# Nanobody variants against a Caulobacterales acetyltransferase

The site on this Caulobacterales acetyltransferase posed an awkward chemical problem. A glycine-rich loop, with few side chains to grip, lay beside a helix ending in three flexible, charged arginines.

Target sequence: MTDTAQGELRDTGARFEMDEQGLTSYADYRLADEGASEGTVGGRLYIDYVFSPPPLRGSGASGRLMKAVADEARRRGLSITPICGYAAAWLRRSPEHRDLVA

Starting nanobody (VHH): EVQLVESGGRLVRTGGSLRLSCAASGFTFDNYSMGWFRQAPGKEREVVAAITPDGIRTTHASFVKGRFTISRDNAKNTVYLQMNSLKPEDTAVYYCAAGLLFARVGPEHYKYWGQGTQVTVSS

In silico complex, binder last:
């Protein structure tokens, strides 16, 4: 039986979700298998939208969500295409994760 | 202090099987994609197979055509290459490598390397 601990990243198939203090931040995504090209394999995560509920804004919630999403993308062997402007900026600022951007 | 230590390379006959192992230490193993590469004399190092950090997705070079299977055991910090139906063309030094980006398959995208294990396939 899988443990559904609060604050852990959940994958619904269409979004990543993270609960904090009874509230849910989320990132809408699409997965694409971008056919093979020379020197690459497929697997790209498009991040379309990042949302934190108003009571969590200013607390760093979207950043914690983005870190979890980027860590999970790496674990799954995915590159990231940040459609969302917040996601793009966050990834650009993170030395540990900006290598994931494709 | 990062170490990747390959083992299991030896002389085998055509049609034989061999399992290579690579023991990893000095880094957080399950954050890294792992790959097997090979290099025959006078040739460039080429990817044989790669596996995602979570072990769920794999890719194999077309020249292995279902004969080789990469796998990993994150509890033991070990990656494997099962080699079946071996051919003389498979003769090479086989290298284990670790990289942060599964999507990139060339050797220039892998950060850590083992010293290699010799596989020789006789007629």
């Amino acid at each position: 039986m899988t443990d559904t601990a609060q604050g852990e990243l959940r994958d619904t198939g269409a979004r990543f979700e993270m609960d904090e203090q009874g509230l849910t931040s989320y990132a809408d995504y699409r997965l694409a298998d971008e056919g093979a090209s020379e020197g690459t394999v497929g697997g790209r995560l498009y991040i379309d939208y990042v949302f934190s509920p108003p009571p969590l804004r200013g607390s760093g919630a979207s950043g914690r969500l983005m870190k979890a999403v980027a860590d999970e993308a790496r674990r799954r062997g995915l590159s990231i295409t940040p459609i969302c402007g917040y996601a793009a900026a966050w990834l650009r600022r993170s030395p540990e994760h900006r290598d994931l951007v494709a | 202090e990062v170490q990747l230590v390959e083992s299991g390379g030896r002389l085998v006959r055509t049609g034989g099987s061999l399992r290579l192992s690579c023991a990893a230490s000095g880094f957080t193993f399950d954050n890294y994609s792992m790959g097997w590469f090979r290099q025959a004399p006078g040739k460039e190092r080429e990817v044989v197979a790669a596996i995602t950090p979570d072990g769920i997705r794999t890719t194999h070079a077309s020249f292995v055509k279902g004969r080789f299977t990469i796998s990993r055991d994150n509890a033991k910090n070990t990656v494997y290459l099962q080699m079946n139906s071996l051919k003389p063309e498979d003769t090479a030094v086989y290298y284990c490598a670790a990289g942060l980006l599964f999507a990139r398959v060339g050797p220039e995208h892998y950060k850590y390397w083992g010293q290699g294990t010799q596989v020789t396939v006789s007629s």

All structures and binding effects were computed from a model's assessment of the interface, and none was measured. Residues are numbered sequentially along each chain, without an antibody numbering scheme.

In the starting model, the binder's CDR2 lay against target Arg75 and Arg76, while its CDR3 reached from target Arg74 to the loop around Gly39 and Val41. Each variant was built on and compared with the template, meaning the best design up to that point.

## V105T

Predicted affinity increased with V105T in CDR3. Binder Val105 had formed a backbone hydrogen bond with target Gly39 and rested against Gly39 and Val41. Threonine kept the bond but lost the packing. A hydroxyl may suit the loop's exposed backbone, although no new contact accounted for the gain. V105T entered the template.

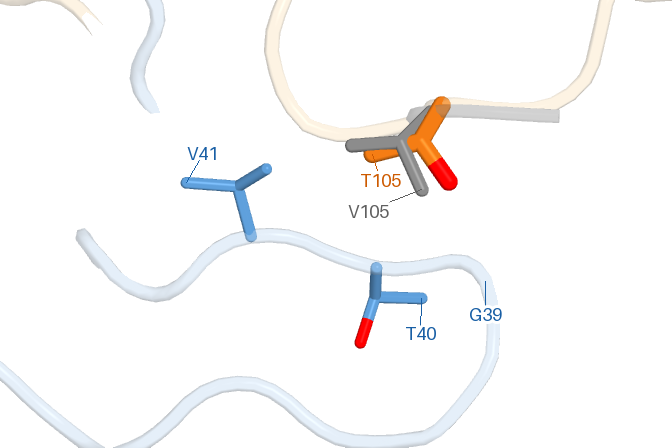
V105T beside target Gly39, Thr40 and Val41, with the old side chain gray, the new one orange and target residues blue. Each close-up shows one of several predicted models, with close polar atoms joined by dashes; the text counts only contacts that most of the models share.

## T52A and L100V

The variant combining T52A in CDR2 with L100V in CDR3 badly underperformed in silico. Binder Thr52 had touched target Arg76 and Gly77, while binder Leu100 lay against target Arg74 and hydrogen-bonded to it through its own backbone. With both side chains shortened, the nanobody could not be placed reliably, perhaps because too much packing was lost.

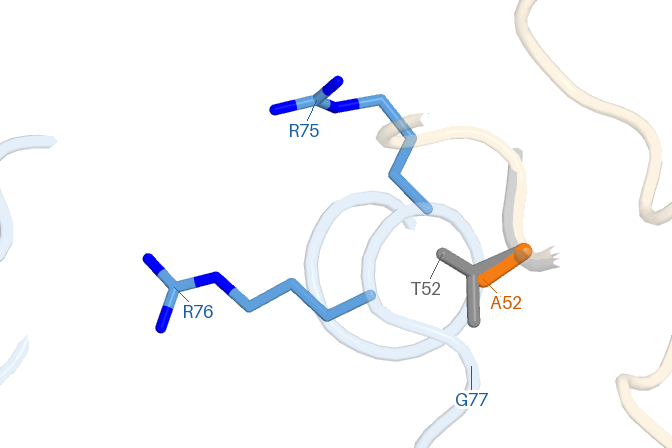
T52A overlaid on the template's pose, near target Arg75, Arg76 and Gly77.

## T52Y and P53Y

With T52Y and P53Y, the modelled interface deteriorated sharply. Binder Thr52 and Pro53 had fitted against target Arg75, Arg76 and Gly77, and no dependable binding mode replaced that arrangement. Two aromatic rings may have crowded the helix end, or CDR2 may have needed proline's rigidity.

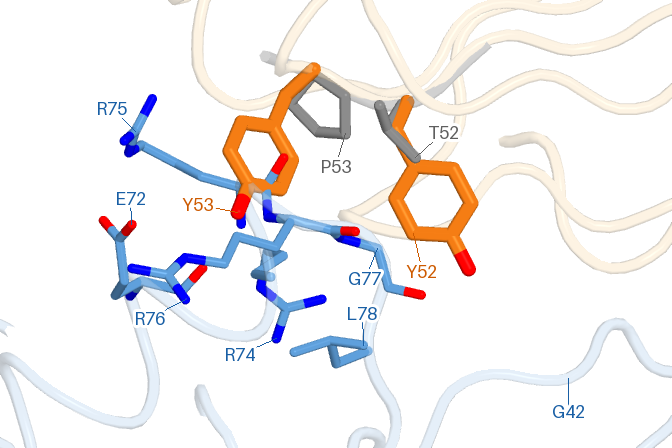
T52Y and P53Y superimposed on the template's pose, around target Arg74 through Leu78.

## T52S and L100P

T52S together with L100P greatly decreased predicted affinity, and the binding geometry became uncertain. Serine retained the hydroxyl of binder Thr52 but removed a methyl group near target Arg76. Proline restricts the backbone and lacks an amide hydrogen, so it could have disturbed the bond to target Arg74. The two effects could not be separated.

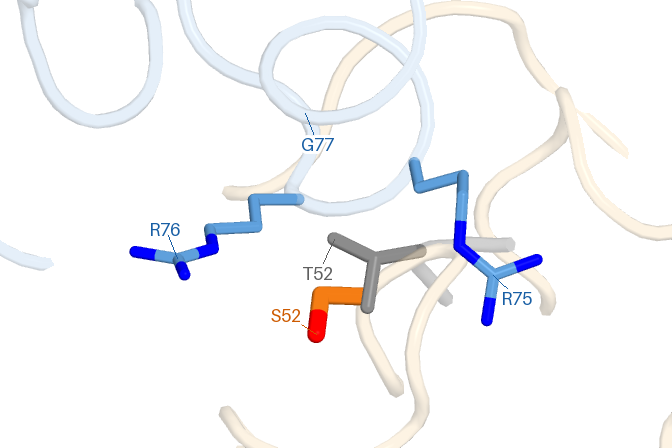
T52S next to target Arg75, Arg76 and Gly77.

## A103F

The CDR3 mutation A103F underperformed the template by a wide margin in silico. Binder Ala103 had paired its backbone with that of target Val41, whereas the variant yielded no trustworthy complex. In this loop sequence, the much larger side chain was apparently hard to accommodate.

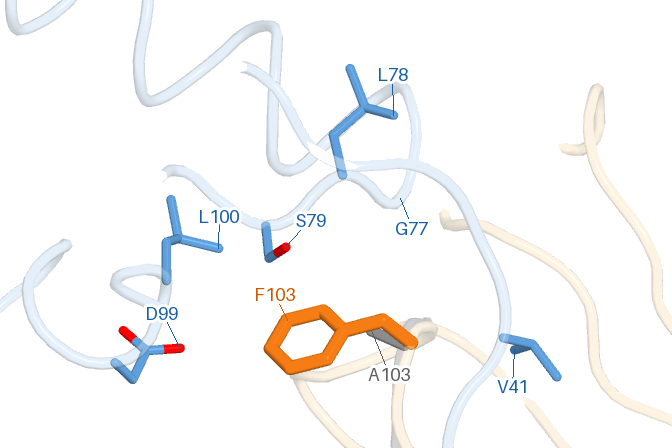
A103F among target Val41, Leu78, Ser79 and Leu100.

## T52Y and P53Q

Predicted affinity fell steeply when T52Y was paired with P53Q. The compact binder residues that had met target Arg75 through Gly77 gave way to a ring and a flexible amide, and the model could not settle on a pose. Glutamine thus offered no rescue beside binder Tyr52, though this did not prove the tyrosine responsible.

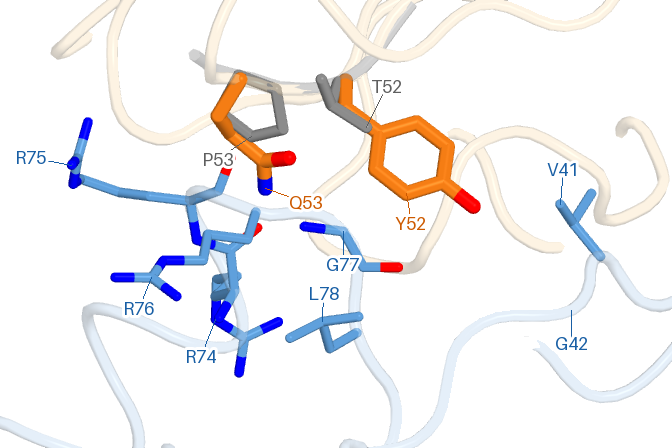
T52Y and P53Q laid onto the template's pose, near target Val41 and Arg74 through Leu78.

## D54K and L100A

D54K with L100A caused a large deterioration of the modelled interface. Binder Asp54 had leaned on target Arg75 and shared a backbone hydrogen bond with it, but the variant's contacts were too uncertain to read. Lysine plausibly introduced repulsion beside the arginines, while alanine removed most of the side chain that had met target Arg74.

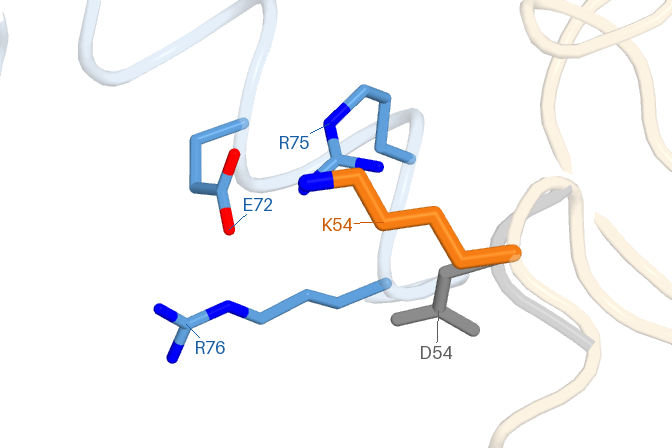
D54K overlaid on the template's pose, beside target Glu72, Arg75 and Arg76.

## T52I and P53K

The T52I and P53K variant strongly underperformed in silico, leaving no credible pose. Isoleucine replaced the hydroxyl near target Arg76 with hydrocarbon, and lysine put a flexible cation where proline had touched target Arg75. Bulk, charge or a looser CDR2 could each have contributed.

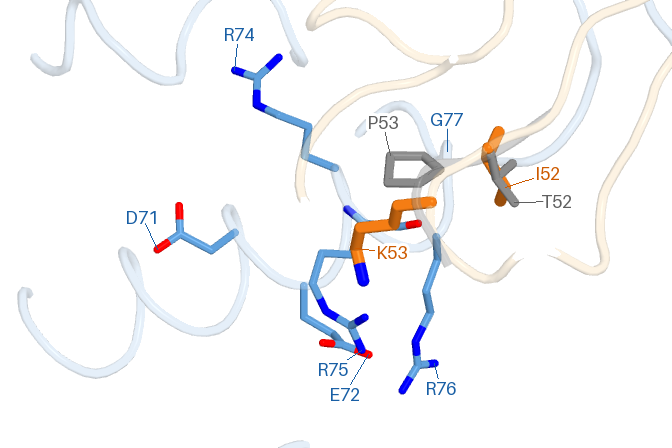
T52I and P53K placed on the template's pose, near target Asp71, Glu72 and Arg74 through Gly77.

## L100W and A103N

A large decrease in predicted affinity followed L100W and A103N. Both binder positions had supplied backbone hydrogen bonds, to target Arg74 and Val41 respectively. A bulky indole and a polar amide may have pulled CDR3 out of register, but the structure was too uncertain to confirm this.

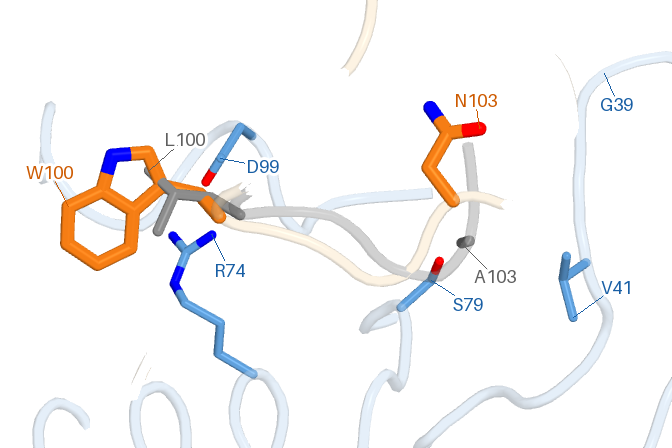
L100W and A103N superimposed on the template's pose, with target Val41, Arg74, Ser79 and Asp99.

## F102E

F102E alone made the modelled interface much worse. Binder Phe102 had nestled against target Val41 and Gly77, and with glutamate there the nanobody had no well-defined position. This patch probably favored a nonpolar ring over a carboxylate that is costly to strip of water. The template still carried only V105T.

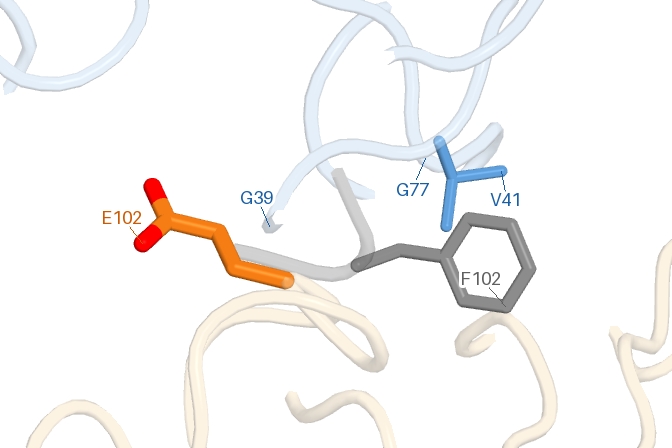
F102E laid onto the template's pose, beside target Gly39, Val41 and Gly77.

## A103F and R104K

Together, A103F and R104K outperformed the template in silico. Binder Phe103 kept alanine's backbone bond to target Val41 and added packing against target Val41, Leu78, Ser79 and Leu100. Binder Arg104 had rested on target Thr40, whereas Lys104 only grazed Gly39 and Thr40. Binder Thr105 also gained a hydrogen bond to the backbone of target Gly39.

Because A103F alone had fared poorly, the ring's value appeared to depend on its neighbor. Lysine may have freed the loop to seat it on this largely hydrophobic patch, although R104K was never tested alone. Both mutations were carried forward.

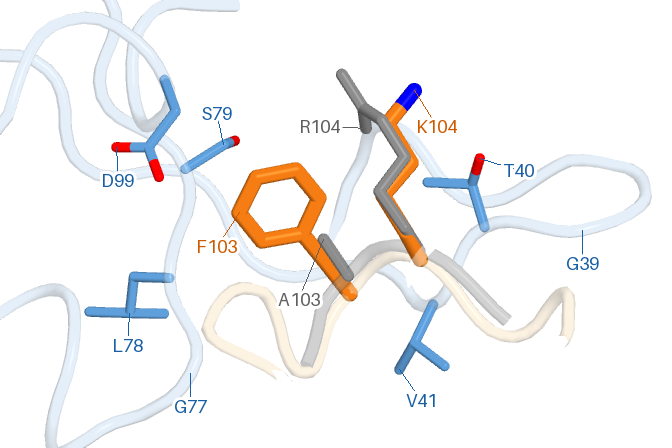
A103F and R104K with target Gly39 through Val41 and Gly77 through Ser79.

## S33A and G106A

The modelled interface improved with S33A in CDR1 and G106A in CDR3. Binder position 33 had no persistent target contact before or after, and position 106 only brushed target Gly39 in either form. Binder Thr105 even lost packing against that glycine, so the contacts did not explain the result. Alanine may have steadied one or both loops. The pair joined the template.

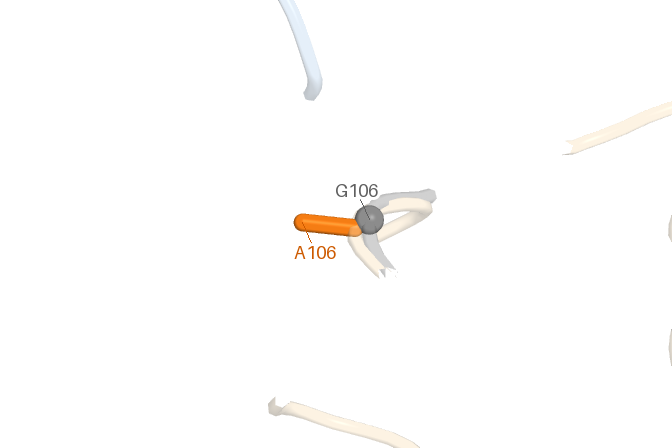
G106A, with no target residue close enough to be drawn.

## T105S

Predicted affinity dropped sharply with T105S. Binder Thr105 had held the backbone of target Gly39 through both its main chain and its side chain, but serine maintained no stable contact. Since the hydroxyl remained, threonine's methyl group probably helped orient it and shape the local backbone. The template kept threonine.

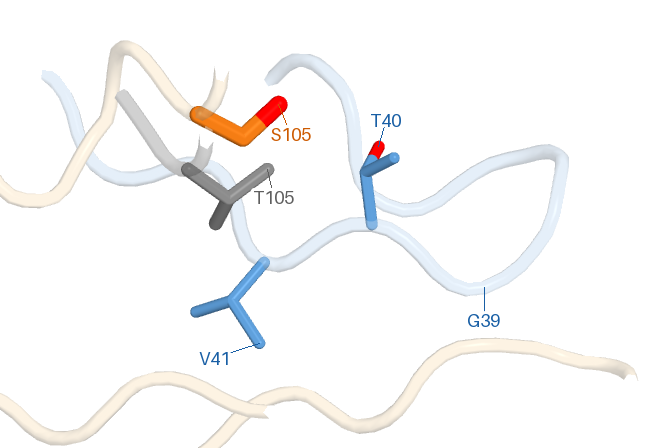
T105S beside target Gly39, Thr40 and Val41.

## F103T

F103T severely underperformed in silico. The backbone bond to target Val41 survived, but the ring's contacts with target Val41, Leu78, Ser79 and Leu100 disappeared. New packing of binder Thr52 against target Gly77, and of binder Leu101 against target Leu100, did not compensate. Threonine was presumably too small to cover the patch, and Phe103 stayed.

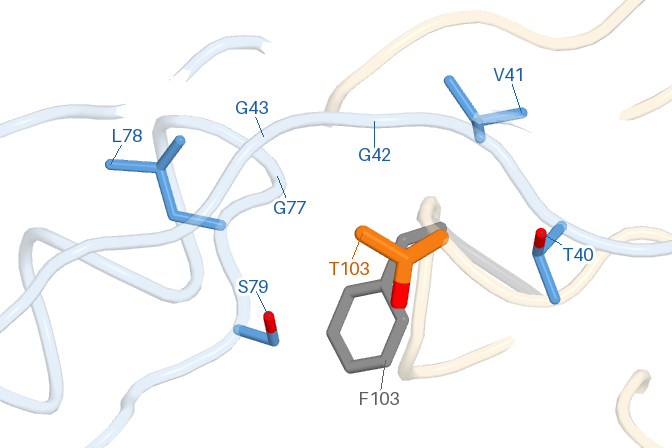
F103T near target Val41, Gly77, Leu78 and Ser79.

## K104R and T105V

Restoring two starting residues through K104R and T105V greatly decreased predicted affinity. Binder position 104 remained at the fringe of the target loop, while Val105 lost both hydrogen bonds to target Gly39 and only skimmed Val41. Valine had supported the backbone bond in the starting design, so context seemed to matter. The missing hydroxyl, a poor match between binder Arg104 and Phe103, or both could have been responsible. Neither reversion was kept.

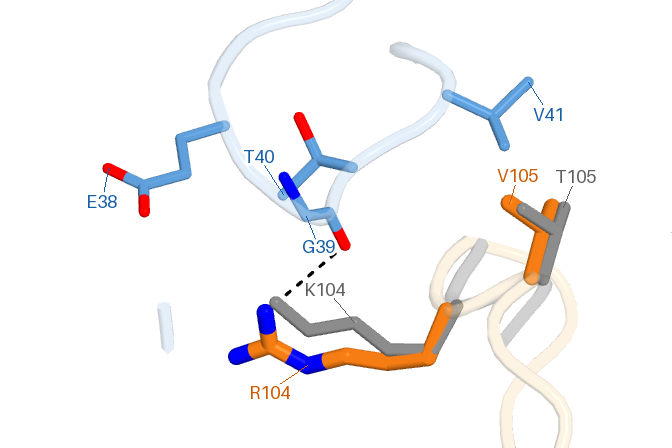
K104R and T105V alongside target Glu38 through Val41.

## P53D

The modelled interface deteriorated heavily with P53D, and the template was retained. Binder Pro53 had sat against target Arg75, whereas the aspartate variant could not be positioned with confidence. Although a carboxylate can pair with arginine, proline's shape or backbone constraint seemed to matter more here.

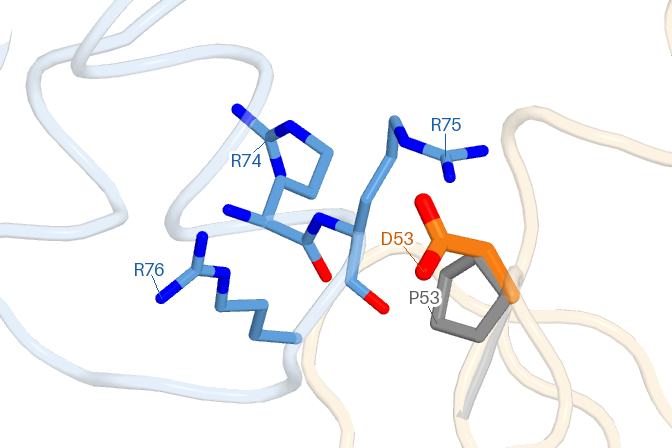
P53D overlaid on the template's pose, near target Arg74, Arg75 and Arg76.

## The final design

The best design carried S33A, A103F, R104K, V105T and G106A. It far outperformed the start in silico, and its interface was predicted with confidence.

Final sequence: EVQLVESGGRLVRTGGSLRLSCAASGFTFDNYAMGWFRQAPGKEREVVAAITPDGIRTTHASFVKGRFTISRDNAKNTVYLQMNSLKPEDTAVYYCAAGLLFFKTAPEHYKYWGQGTQVTVSS

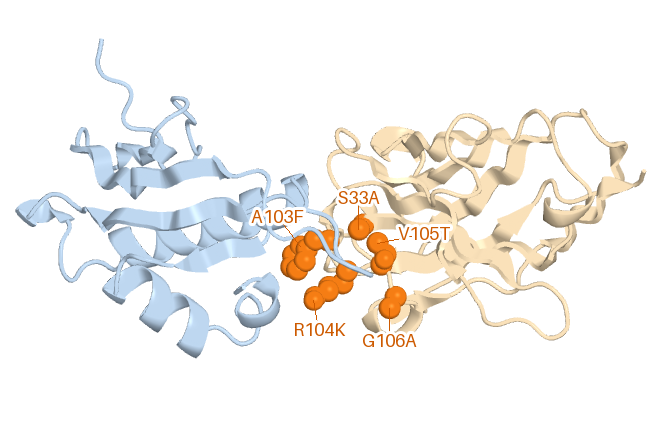
The final complex, with the target pale blue, the binder pale orange and side chains that differ from the start as orange spheres.

## What this target wants from a binder

The predictions favored hydrogen bonds to the target's backbone, supported by nonpolar packing. In CDR3, this meant Phe102 against target Val41 and Gly77, Phe103 across target Val41, Leu78, Ser79 and Leu100, and Thr105 bonded to target Gly39. Phe103 was favored only with lysine at binder position 104. Alanines at binder positions 33 and 106 helped as a pair, probably indirectly.

At the arginine-rich helix, the models favored keeping the binder's compact Thr52, rigid Pro53, acidic Asp54 and aliphatic Leu100, although only Pro53 was mutated alone. Binder Arg57, which bonded to the backbone of target Gly42, Arg76 and Gly77, was never varied, nor were the packing residues Thr59 and Leu101.

The predictions argued against a carboxylate at binder position 53 or 102, and against trimming Phe103 to threonine or Thr105 to serine. Less directly, the paired mutations warned against added bulk or positive charge at binder positions 52 to 54.